An antibody Fv against a Sphingobacterium GIN domain-containing protein

Target sequence, possibly a single domain of the protein: MKRILTIAFISFLYVAQAQERETRKITAPDGISSATSLRVDYIHSNRNEVIVEADNPEHLSLIETTVKNGTLYVQYKRNSSIRNARNNRVTVYSSKIPTRFSASSSSSIYTDETIKANKISVDVSSSAKISLKKLIADDQPFNELF

Starting Fv, heavy and light variable domains: VH: QVQLVQSGAEVKKPGSSVKVSCKASGGNFGINVISWVRQAPGQGLEWMGWILLIFGLKNYAQKFQGRVIITADESSNTAYMELNSLKSEDTAVYYCAKTNSSKVTFDIDAFDFPLGIWGQGTMVTVSS VL: DIVLTQTPLSLPVSLGDQASISCRSSQSLLYSDGNSYLHWYLQKPGQSPKLLIYKTTNRYSGVPDRFSGSGSGTDFTLKISRVEAEDLGVYFCSQINRYGRVTFGAGTKLELK

The two are predicted to dock like this:
Amino acid sequence: MKRILTIAFISFLYVAQAQERETRKITAPDGISSATSLRVDYIHSNRNEVIVEADNPEHLSLIETTVKNGTLYVQYKRNSSIRNARNNRVTVYSSKIPTRFSASSSSSIYTDETIKANKISVDVSSSAKISLKKLIADDQPFNELF
Amino acid sequence: QVQLVQSGAEVKKPGSSVKVSCKASGGNFGINVISWVRQAPGQGLEWMGWILLIFGLKNYAQKFQGRVIITADESSNTAYMELNSLKSEDTAVYYCAKTNSSKVTFDIDAFDFPLGIWGQGTMVTVSS
Amino acid sequence: DIVLTQTPLSLPVSLGDQASISCRSSQSLLYSDGNSYLHWYLQKPGQSPKLLIYKTTNRYSGVPDRFSGSGSGTDFTLKISRVEAEDLGVYFCSQINRYGRVTFGAGTKLELK
Repeated sequence: MKRILTIAFISFLYVAQAQERETRKITAPDGISSATSLRVDYIHSNRNEVIVEADNPEHLSLIETTVKNGTLYVQYKRNSSIRNARNNRVTVYSSKIPTRFSASSSSSIYTDETIKANKISVDVSSSAKISLKKLIADDQPFNELF
Repeated sequence: QVQLVQSGAEVKKPGSSVKVSCKASGGNFGINVISWVRQAPGQGLEWMGWILLIFGLKNYAQKFQGRVIITADESSNTAYMELNSLKSEDTAVYYCAKTNSSKVTFDIDAFDFPLGIWGQGTMVTVSS
Repeated sequence: DIVLTQTPLSLPVSLGDQASISCRSSQSLLYSDGNSYLHWYLQKPGQSPKLLIYKTTNRYSGVPDRFSGSGSGTDFTLKISRVEAEDLGVYFCSQINRYGRVTFGAGTKLELK
């Protein structure tokens, strides 16, 4: 998918791409659920917030980021019609390391953070993708336990 | 419909190596456990090892530790089993098998990995 | 490793008979979640194994209800209420332990008298 470059000034020869951005505070979740073609990245942080990025203000207003029963839900509002989304994404900063991940409807969840847990739940459906890098159980990388 | 298709039969000399491939068509490859099981002629099933790609986890039967290498390539939905230093007693049909689930709950104290999908098997004959 | 002992090794039957196959584990397979991770597979002549029963009692998709599994801990049973021709073959029990290590029973051959 090609990026759209928007002209920022007359003196520029290139079209610069504009991004809308909003910071939303959240309660630290222990699970993340993504849907509706959105990309989600998790980063461990002492701050508990999401950064929502969208192609335009209309798309930004349609992206929900709500925490219910310890799960952060990231999805477009119901009955939304989203066309030509290119760079709509959500970055989750949280002090808790999640142990429950669910992705559906061509959405994705990525993290490079080490997940330290003896029990973790992953659910992937409808062409969605979840990418986790490292799991440590009983204070050791899992590969060393076998 | 999810299927596992394995590479063709091989004839090998003692001391050589074999690498069997197992390609998944359909299904979610990364969150399913891929297991390798062999069966010598007229014998029972013998587990060799498994891989769970999403976490980069592998487990090998002690008997094969040091001789078997199990790998997977997510971009091609293909798993591989390489067995080195072949002996005549390694003559067997080699199966790949996998779980068939849209989810995995990993729990270090309970592995729920029923093998619902099996490949057709690959005959490997080791003869001098 | 956990040893699974199947009895009998050969089970001659007539079609329509009830059949019962035993699998005994050298260690308890009962986990803290209340499940016993003991599975049953059928291998028909010339075919790959197929999953029949998982976690002691659960029939896999497409498995007829004449197959049932029971047991807990160390003693497990697979029953076939009325044997049909397509049920002939070798039955294996299998377990995966808390360290992710798998073993199989030696197999029980279900065959016509």

Residues are numbered sequentially along each chain, not by an antibody convention. All structures and outcomes here are computed predictions, and no binding has been measured.

The site centers on a target strand running from K119 to V124. Heavy CDR-H3 lies alongside it, with heavy S102, V104, F106 and I108 forming backbone hydrogen bonds to target V124, V122, I120 and N118, respectively. Heavy I54, F55 and L57 of CDR-H2 cover a neighboring hydrophobic surface made up of target I120, V122, L132, L135 and F142.

The first mutant, heavy N28H, is a predicted improvement on the starting design. In CDR-H1, the asparagine only grazes target V124, whereas histidine hydrogen-bonds to its backbone and rests against target V124 and S125. The larger ring seems to secure this end of the strand by offering both a polar group and a flat surface. This becomes the best design so far.

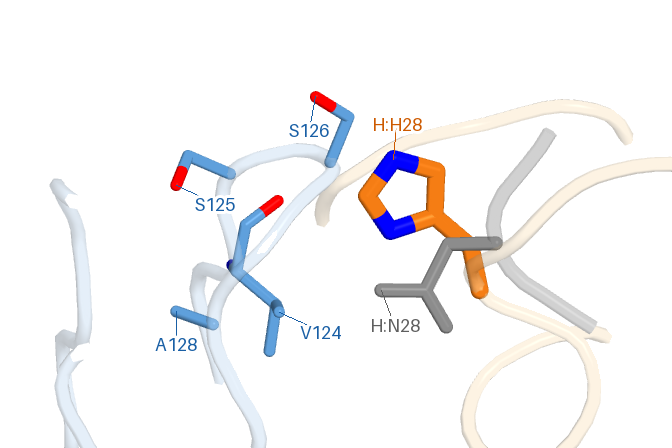
Heavy N28H near target V124, S125 and S126, with the old side chain gray, the new one orange and the target's residues blue. Throughout, dashed lines are the polar contacts of just the one model drawn; a bond that most other predictions lack is treated as absent in the text.

For heavy K58G, D107E and I108T together, the predicted verdict is strongly unfavorable. Beforehand, heavy K58 touches target F146, heavy D107 meets target K119, and heavy I108 lies against target N118 and Q140. The mutant cannot be placed reliably on the target. Glycine and threonine both give up nonpolar surface, but no one substitution can be blamed, and all are dropped.

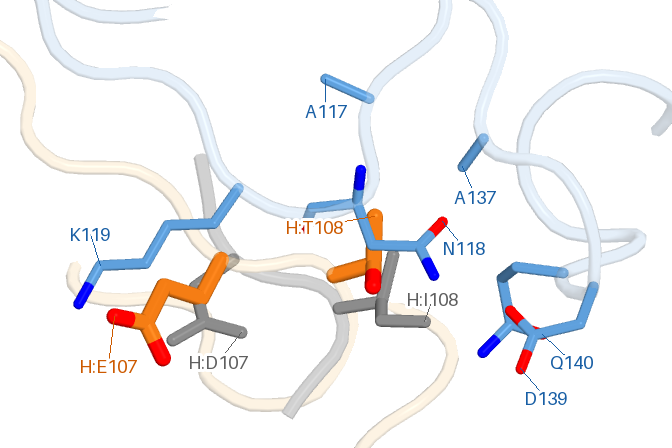
Heavy I108T and D107E laid onto the earlier design's pose, near target N118, K119 and Q140.

Heavy F55I, within CDR-H2, is predicted to disfavor binding greatly. In the best design so far, the phenylalanine spans target I120, V122, L132 and L135, and its backbone bonds to target L135. With isoleucine, no dependable complex emerges. A shorter, branched side chain probably cannot cover the same patch, so phenylalanine stays.

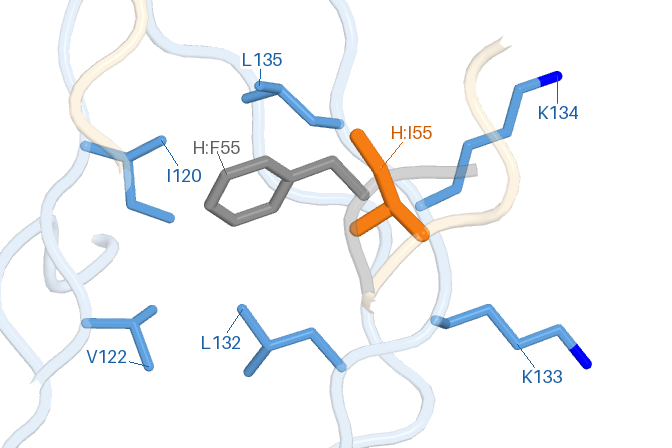
Heavy F55I laid onto the earlier design's pose, among target I120, V122, L132 and L135.

The mutant with heavy I54V, T105I and F106S is predicted to bind far worse than the best design so far. Originally, heavy I54 contacts target V122, I130 and L132, heavy T105 contacts target K119, and heavy F106 nestles among target N118, I120, L135, A137 and F142. The new arrangement is uncertain. Losing the large ring is a plausible cause, though its effect is not isolated. None is kept.

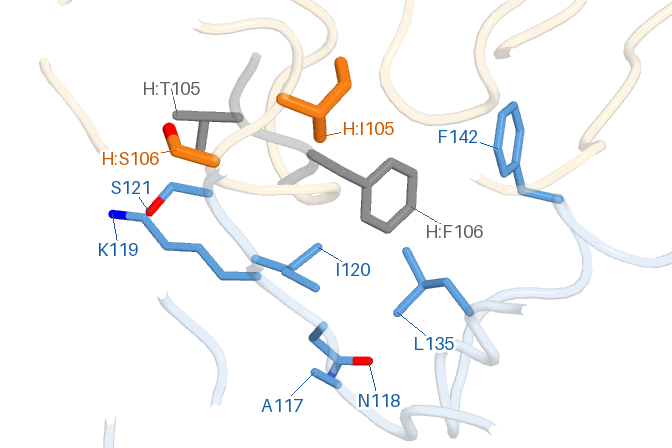
Heavy F106S and T105I laid onto the earlier design's pose, near target K119, I120, L135 and F142.

Heavy S102W and F106Y with light G100L amount to a large predicted regression. Heavy S102 and F106 belong to the paired strand, while light G100 only brushes target F142. All the replacements add bulk, and tyrosine brings a hydroxyl into largely nonpolar surroundings. Crowding is possible, but the mutant has no trustworthy pose to confirm it, and is discarded.

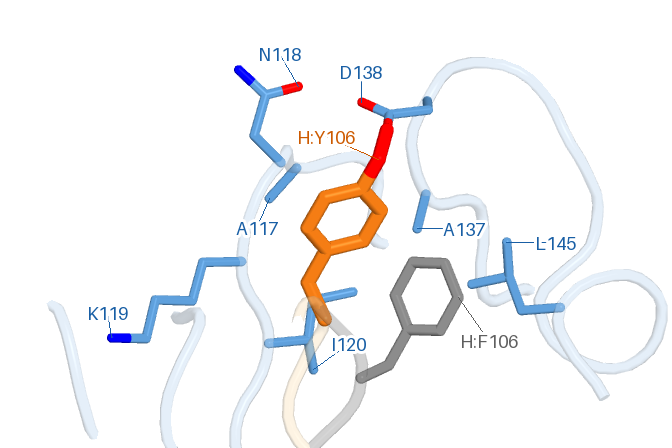
Heavy F106Y near target N118, I120, A137 and L145.

Looking at heavy H28S, L57M and K103R, the computed verdict is strongly unfavorable. The original residues contact target V124 and S125, target F142, and target D123, respectively, and the mutant's placement is unresolved. Serine gives up the recently gained histidine contacts, but the other substitutions may contribute. The best design so far stands.

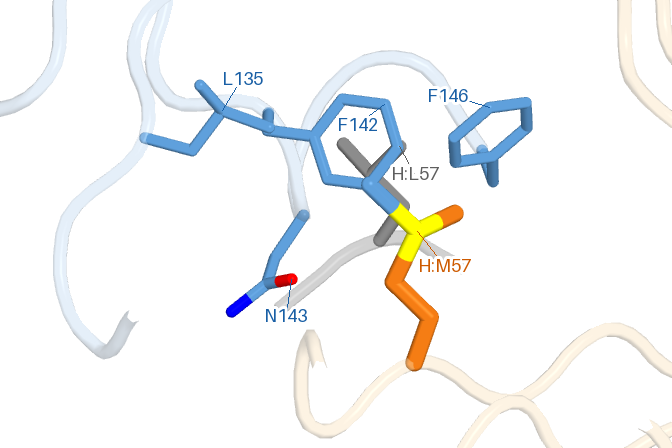
Heavy L57M near target L135, F142, N143 and F146.

Combining heavy I31F, L57G and K103R is predicted to weaken binding sharply. Heavy I31 normally rests on target V124, where a ring may be too large, and glycine removes the side chain that meets target F142. Again no credible pose results. Arginine recurs from the preceding mutant, but its own effect remains unknown. The set is dropped.

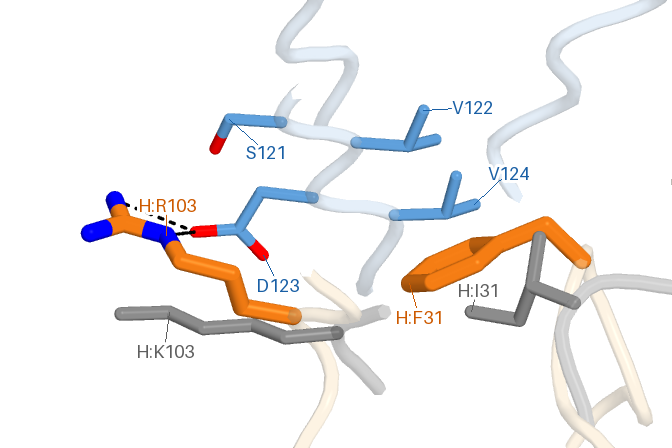
Heavy K103R and I31F beside target S121, V122, D123 and V124.

The heavy F55P mutant is judged far worse in predicted binding, and it finds no settled position on the target. Like isoleucine, proline lacks the ring that covers target I120, V122, L132 and L135. It also constrains the backbone where the loop bonds to target L135, which may add to the cost. Phenylalanine is retained.

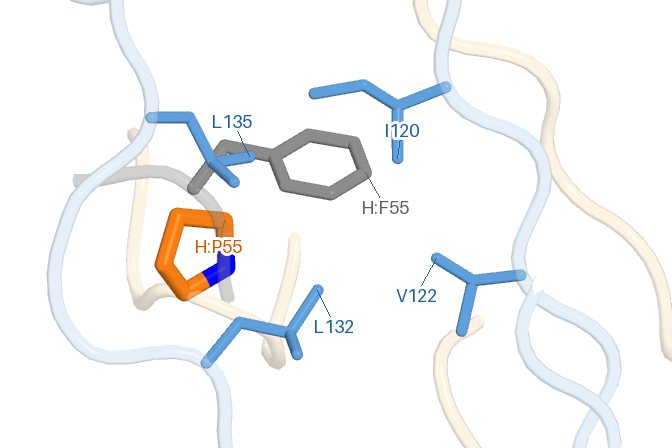
Heavy F55P among target I120, V122, L132 and L135.

Heavy V104I brings essentially no predicted change from the best design so far. The backbone bond to target V122 persists, and the longer side chain now touches that residue. Elsewhere, heavy I108 gains contacts while heavy W50 and F106 lose some, so the gains and losses may cancel. Valine stays.

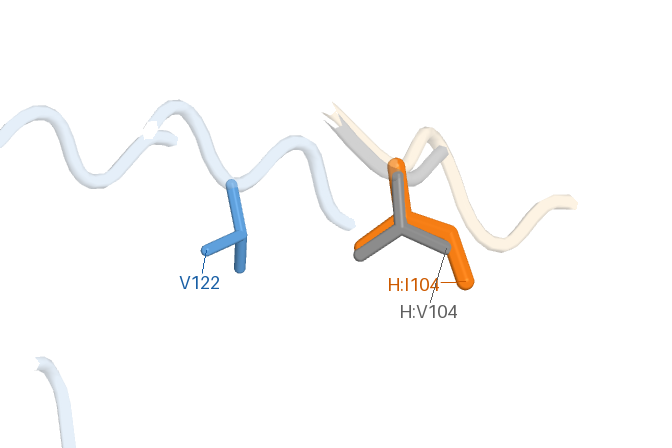
Heavy V104I beside target V122.

For heavy F55L, the modelled verdict is strongly unfavorable. Leucine is hydrophobic and, unlike isoleucine, branches at the same carbon as phenylalanine, yet it yields no reliable complex either. Together, the substitutions here suggest that the patch around target I120 and L135 needs the breadth of an aromatic ring. Leucine is not adopted.

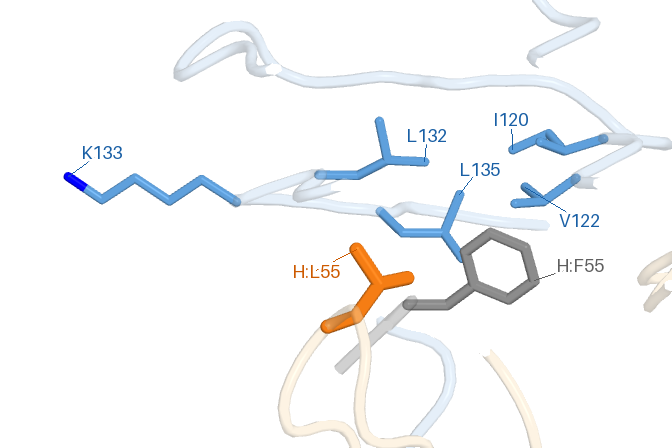
Heavy F55L among target I120, V122, L132 and L135.

Heavy V104H, within CDR-H3, is expected to disfavor binding heavily. Its backbone still pairs with target V122, but the Fv shifts. Heavy H28 loses its bond to target V124 and heavy F55 leaves target I120, while new contacts form at target L145 and F146. The bulkier, more polar ring apparently disturbs the fit well beyond its own position, and it is rejected.

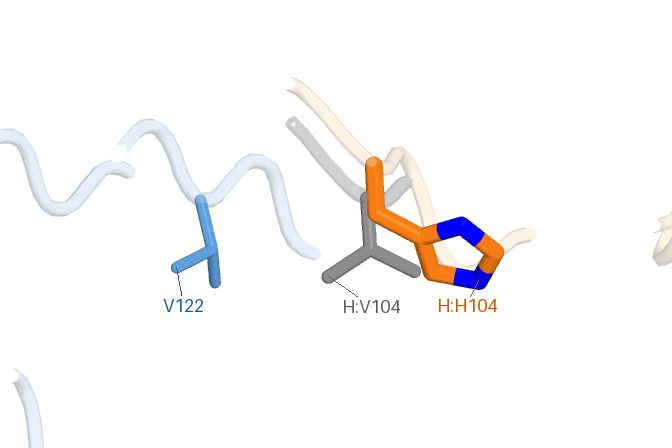
Heavy V104H beside target V122.

The mutant carrying heavy L57M, S102T and I108P is predicted to bind far worse. Methionine meets target L145 instead of F142, and threonine adds a hydrogen bond to target D123. Proline, which has no backbone NH, loses the bond to target N118 and scarcely reaches it. Heavy H28 and I54 also lose contacts. Fraying of the strand pairing is a reasonable suspicion, and the set is not kept.

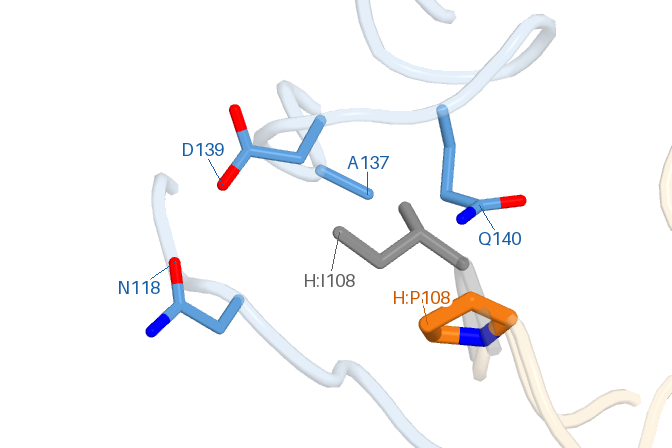
Heavy I108P near target N118, A137, D139 and Q140.

Heavy L57M alone is a predicted improvement on the best design so far. Leucine contacts target F142, whereas methionine reaches both F142 and F146, as suits a flexible, sulfur-containing chain among aromatic rings. Heavy F55 also gains target F142, although it and heavy I54 let go of target L132. The earlier losses involving this methionine therefore probably arose from its companions or the combinations. It is carried forward.

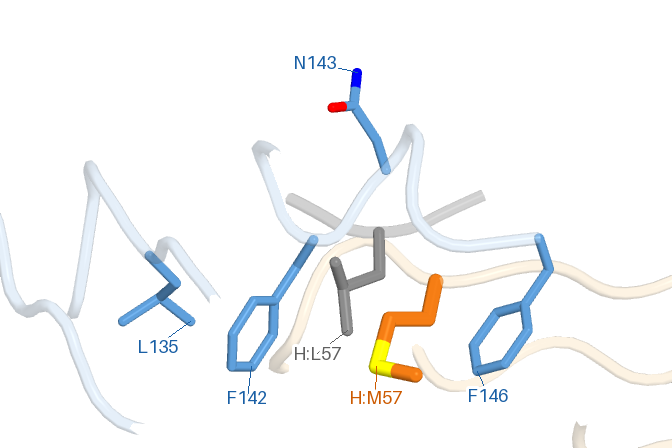
Heavy L57M near target L135, F142, N143 and F146.

Looking at heavy V104I again, now with heavy M57 present, the predicted verdict is strongly unfavorable. The backbone bond to target V122 survives, but isoleucine adds no packing this time, and heavy F106 loses touch with target N118 and L145. These small changes do not readily explain so large a drop. Tolerance here seems to depend on the rest of the design, and valine remains.

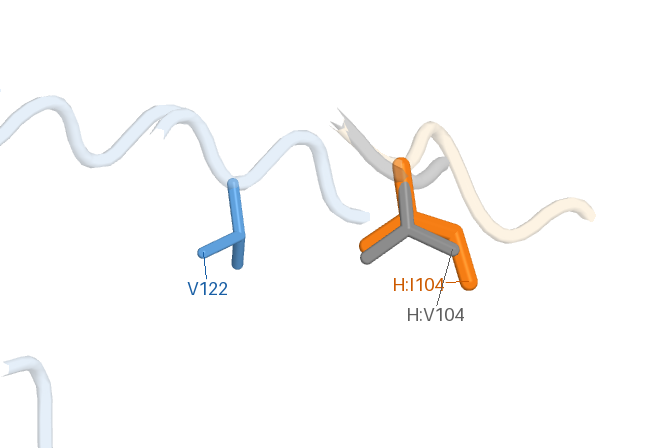
Heavy V104I next to target V122.

Heavy I108V with light Y99R and G100A is predicted to favor binding. Valine keeps the backbone bond and packing at target N118, though it gives up target D138. In CDR-L3, the old tyrosine and glycine hardly reach target F146. Arginine now hydrogen-bonds to the backbone of target L145, and alanine sets its methyl against target F146. A firmer hold on the target's terminal residues may explain the gain, although no substitution is isolated. All three enter the best design so far.

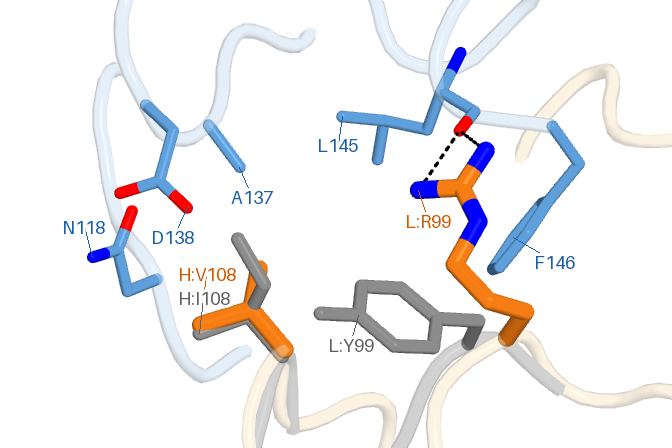
Heavy I108V and light Y99R near target N118, D138, L145 and F146.

The heavy K103L mutant is judged far worse in predicted binding. Lysine lies against target D123, while the leucine mutant has no convincing placement. Replacing a positive side chain with a hydrocarbon beside an aspartate plausibly removes a useful attraction. Lysine is kept.

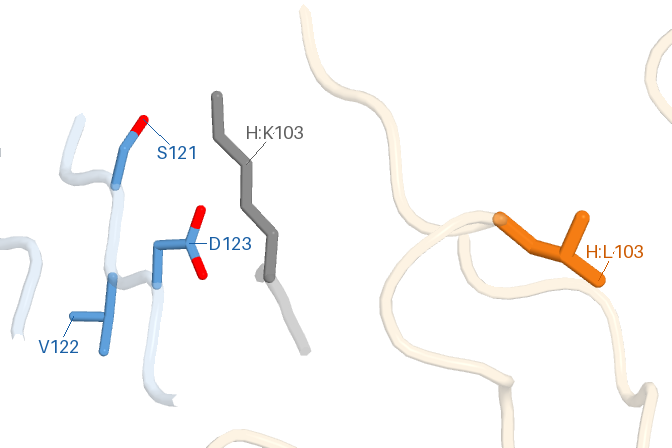
Heavy K103L laid onto the earlier design's pose, beside target S121, V122 and D123.

The best design overall carries heavy N28H, L57M and I108V with light Y99R and G100A. It is predicted to bind far better than the start, with a confidently modelled interface.

Final Fv sequence: VH: QVQLVQSGAEVKKPGSSVKVSCKASGGHFGINVISWVRQAPGQGLEWMGWILLIFGMKNYAQKFQGRVIITADESSNTAYMELNSLKSEDTAVYYCAKTNSSKVTFDVDAFDFPLGIWGQGTMVTVSS VL: DIVLTQTPLSLPVSLGDQASISCRSSQSLLYSDGNSYLHWYLQKPGQSPKLLIYKTTNRYSGVPDRFSGSGSGTDFTLKISRVEAEDLGVYFCSQINRRARVTFGAGTKLELK

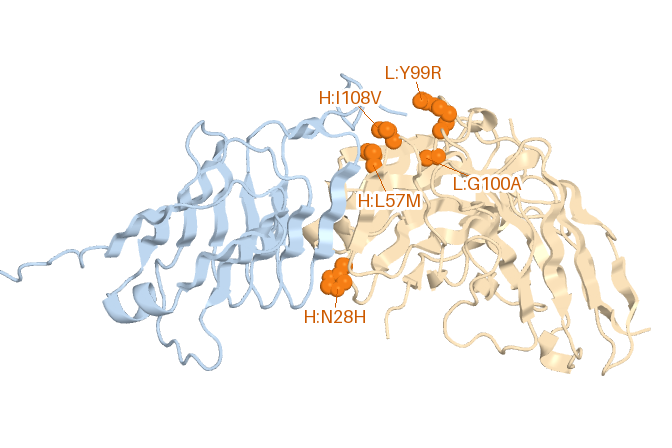
The whole final complex, with the target pale blue, the binder pale orange and the side chains that differ from the start as orange spheres.

For this target, the predictions favor an unbroken backbone pairing of heavy positions 102, 104, 106 and 108 with target V124, V122, I120 and N118. They favor phenylalanine at heavy 55 over the hydrophobic patch, valine at heavy 104, and lysine at heavy 103 beside target D123. Heavy F106 contacts target F142, L145 and F146 in the final model and seems worth keeping, though it is never changed alone. At the margins, they favor histidine at heavy 28 to bond with the backbone of target V124, and methionine at heavy 57 against target F142 and F146. Light R99 and A100 engage target L145 and F146, and are supported as a set with heavy V108. The changes to avoid are aliphatic replacements at heavy 55, extra bulk at heavy 104, leucine at heavy 103 and, less certainly, proline in the paired strand.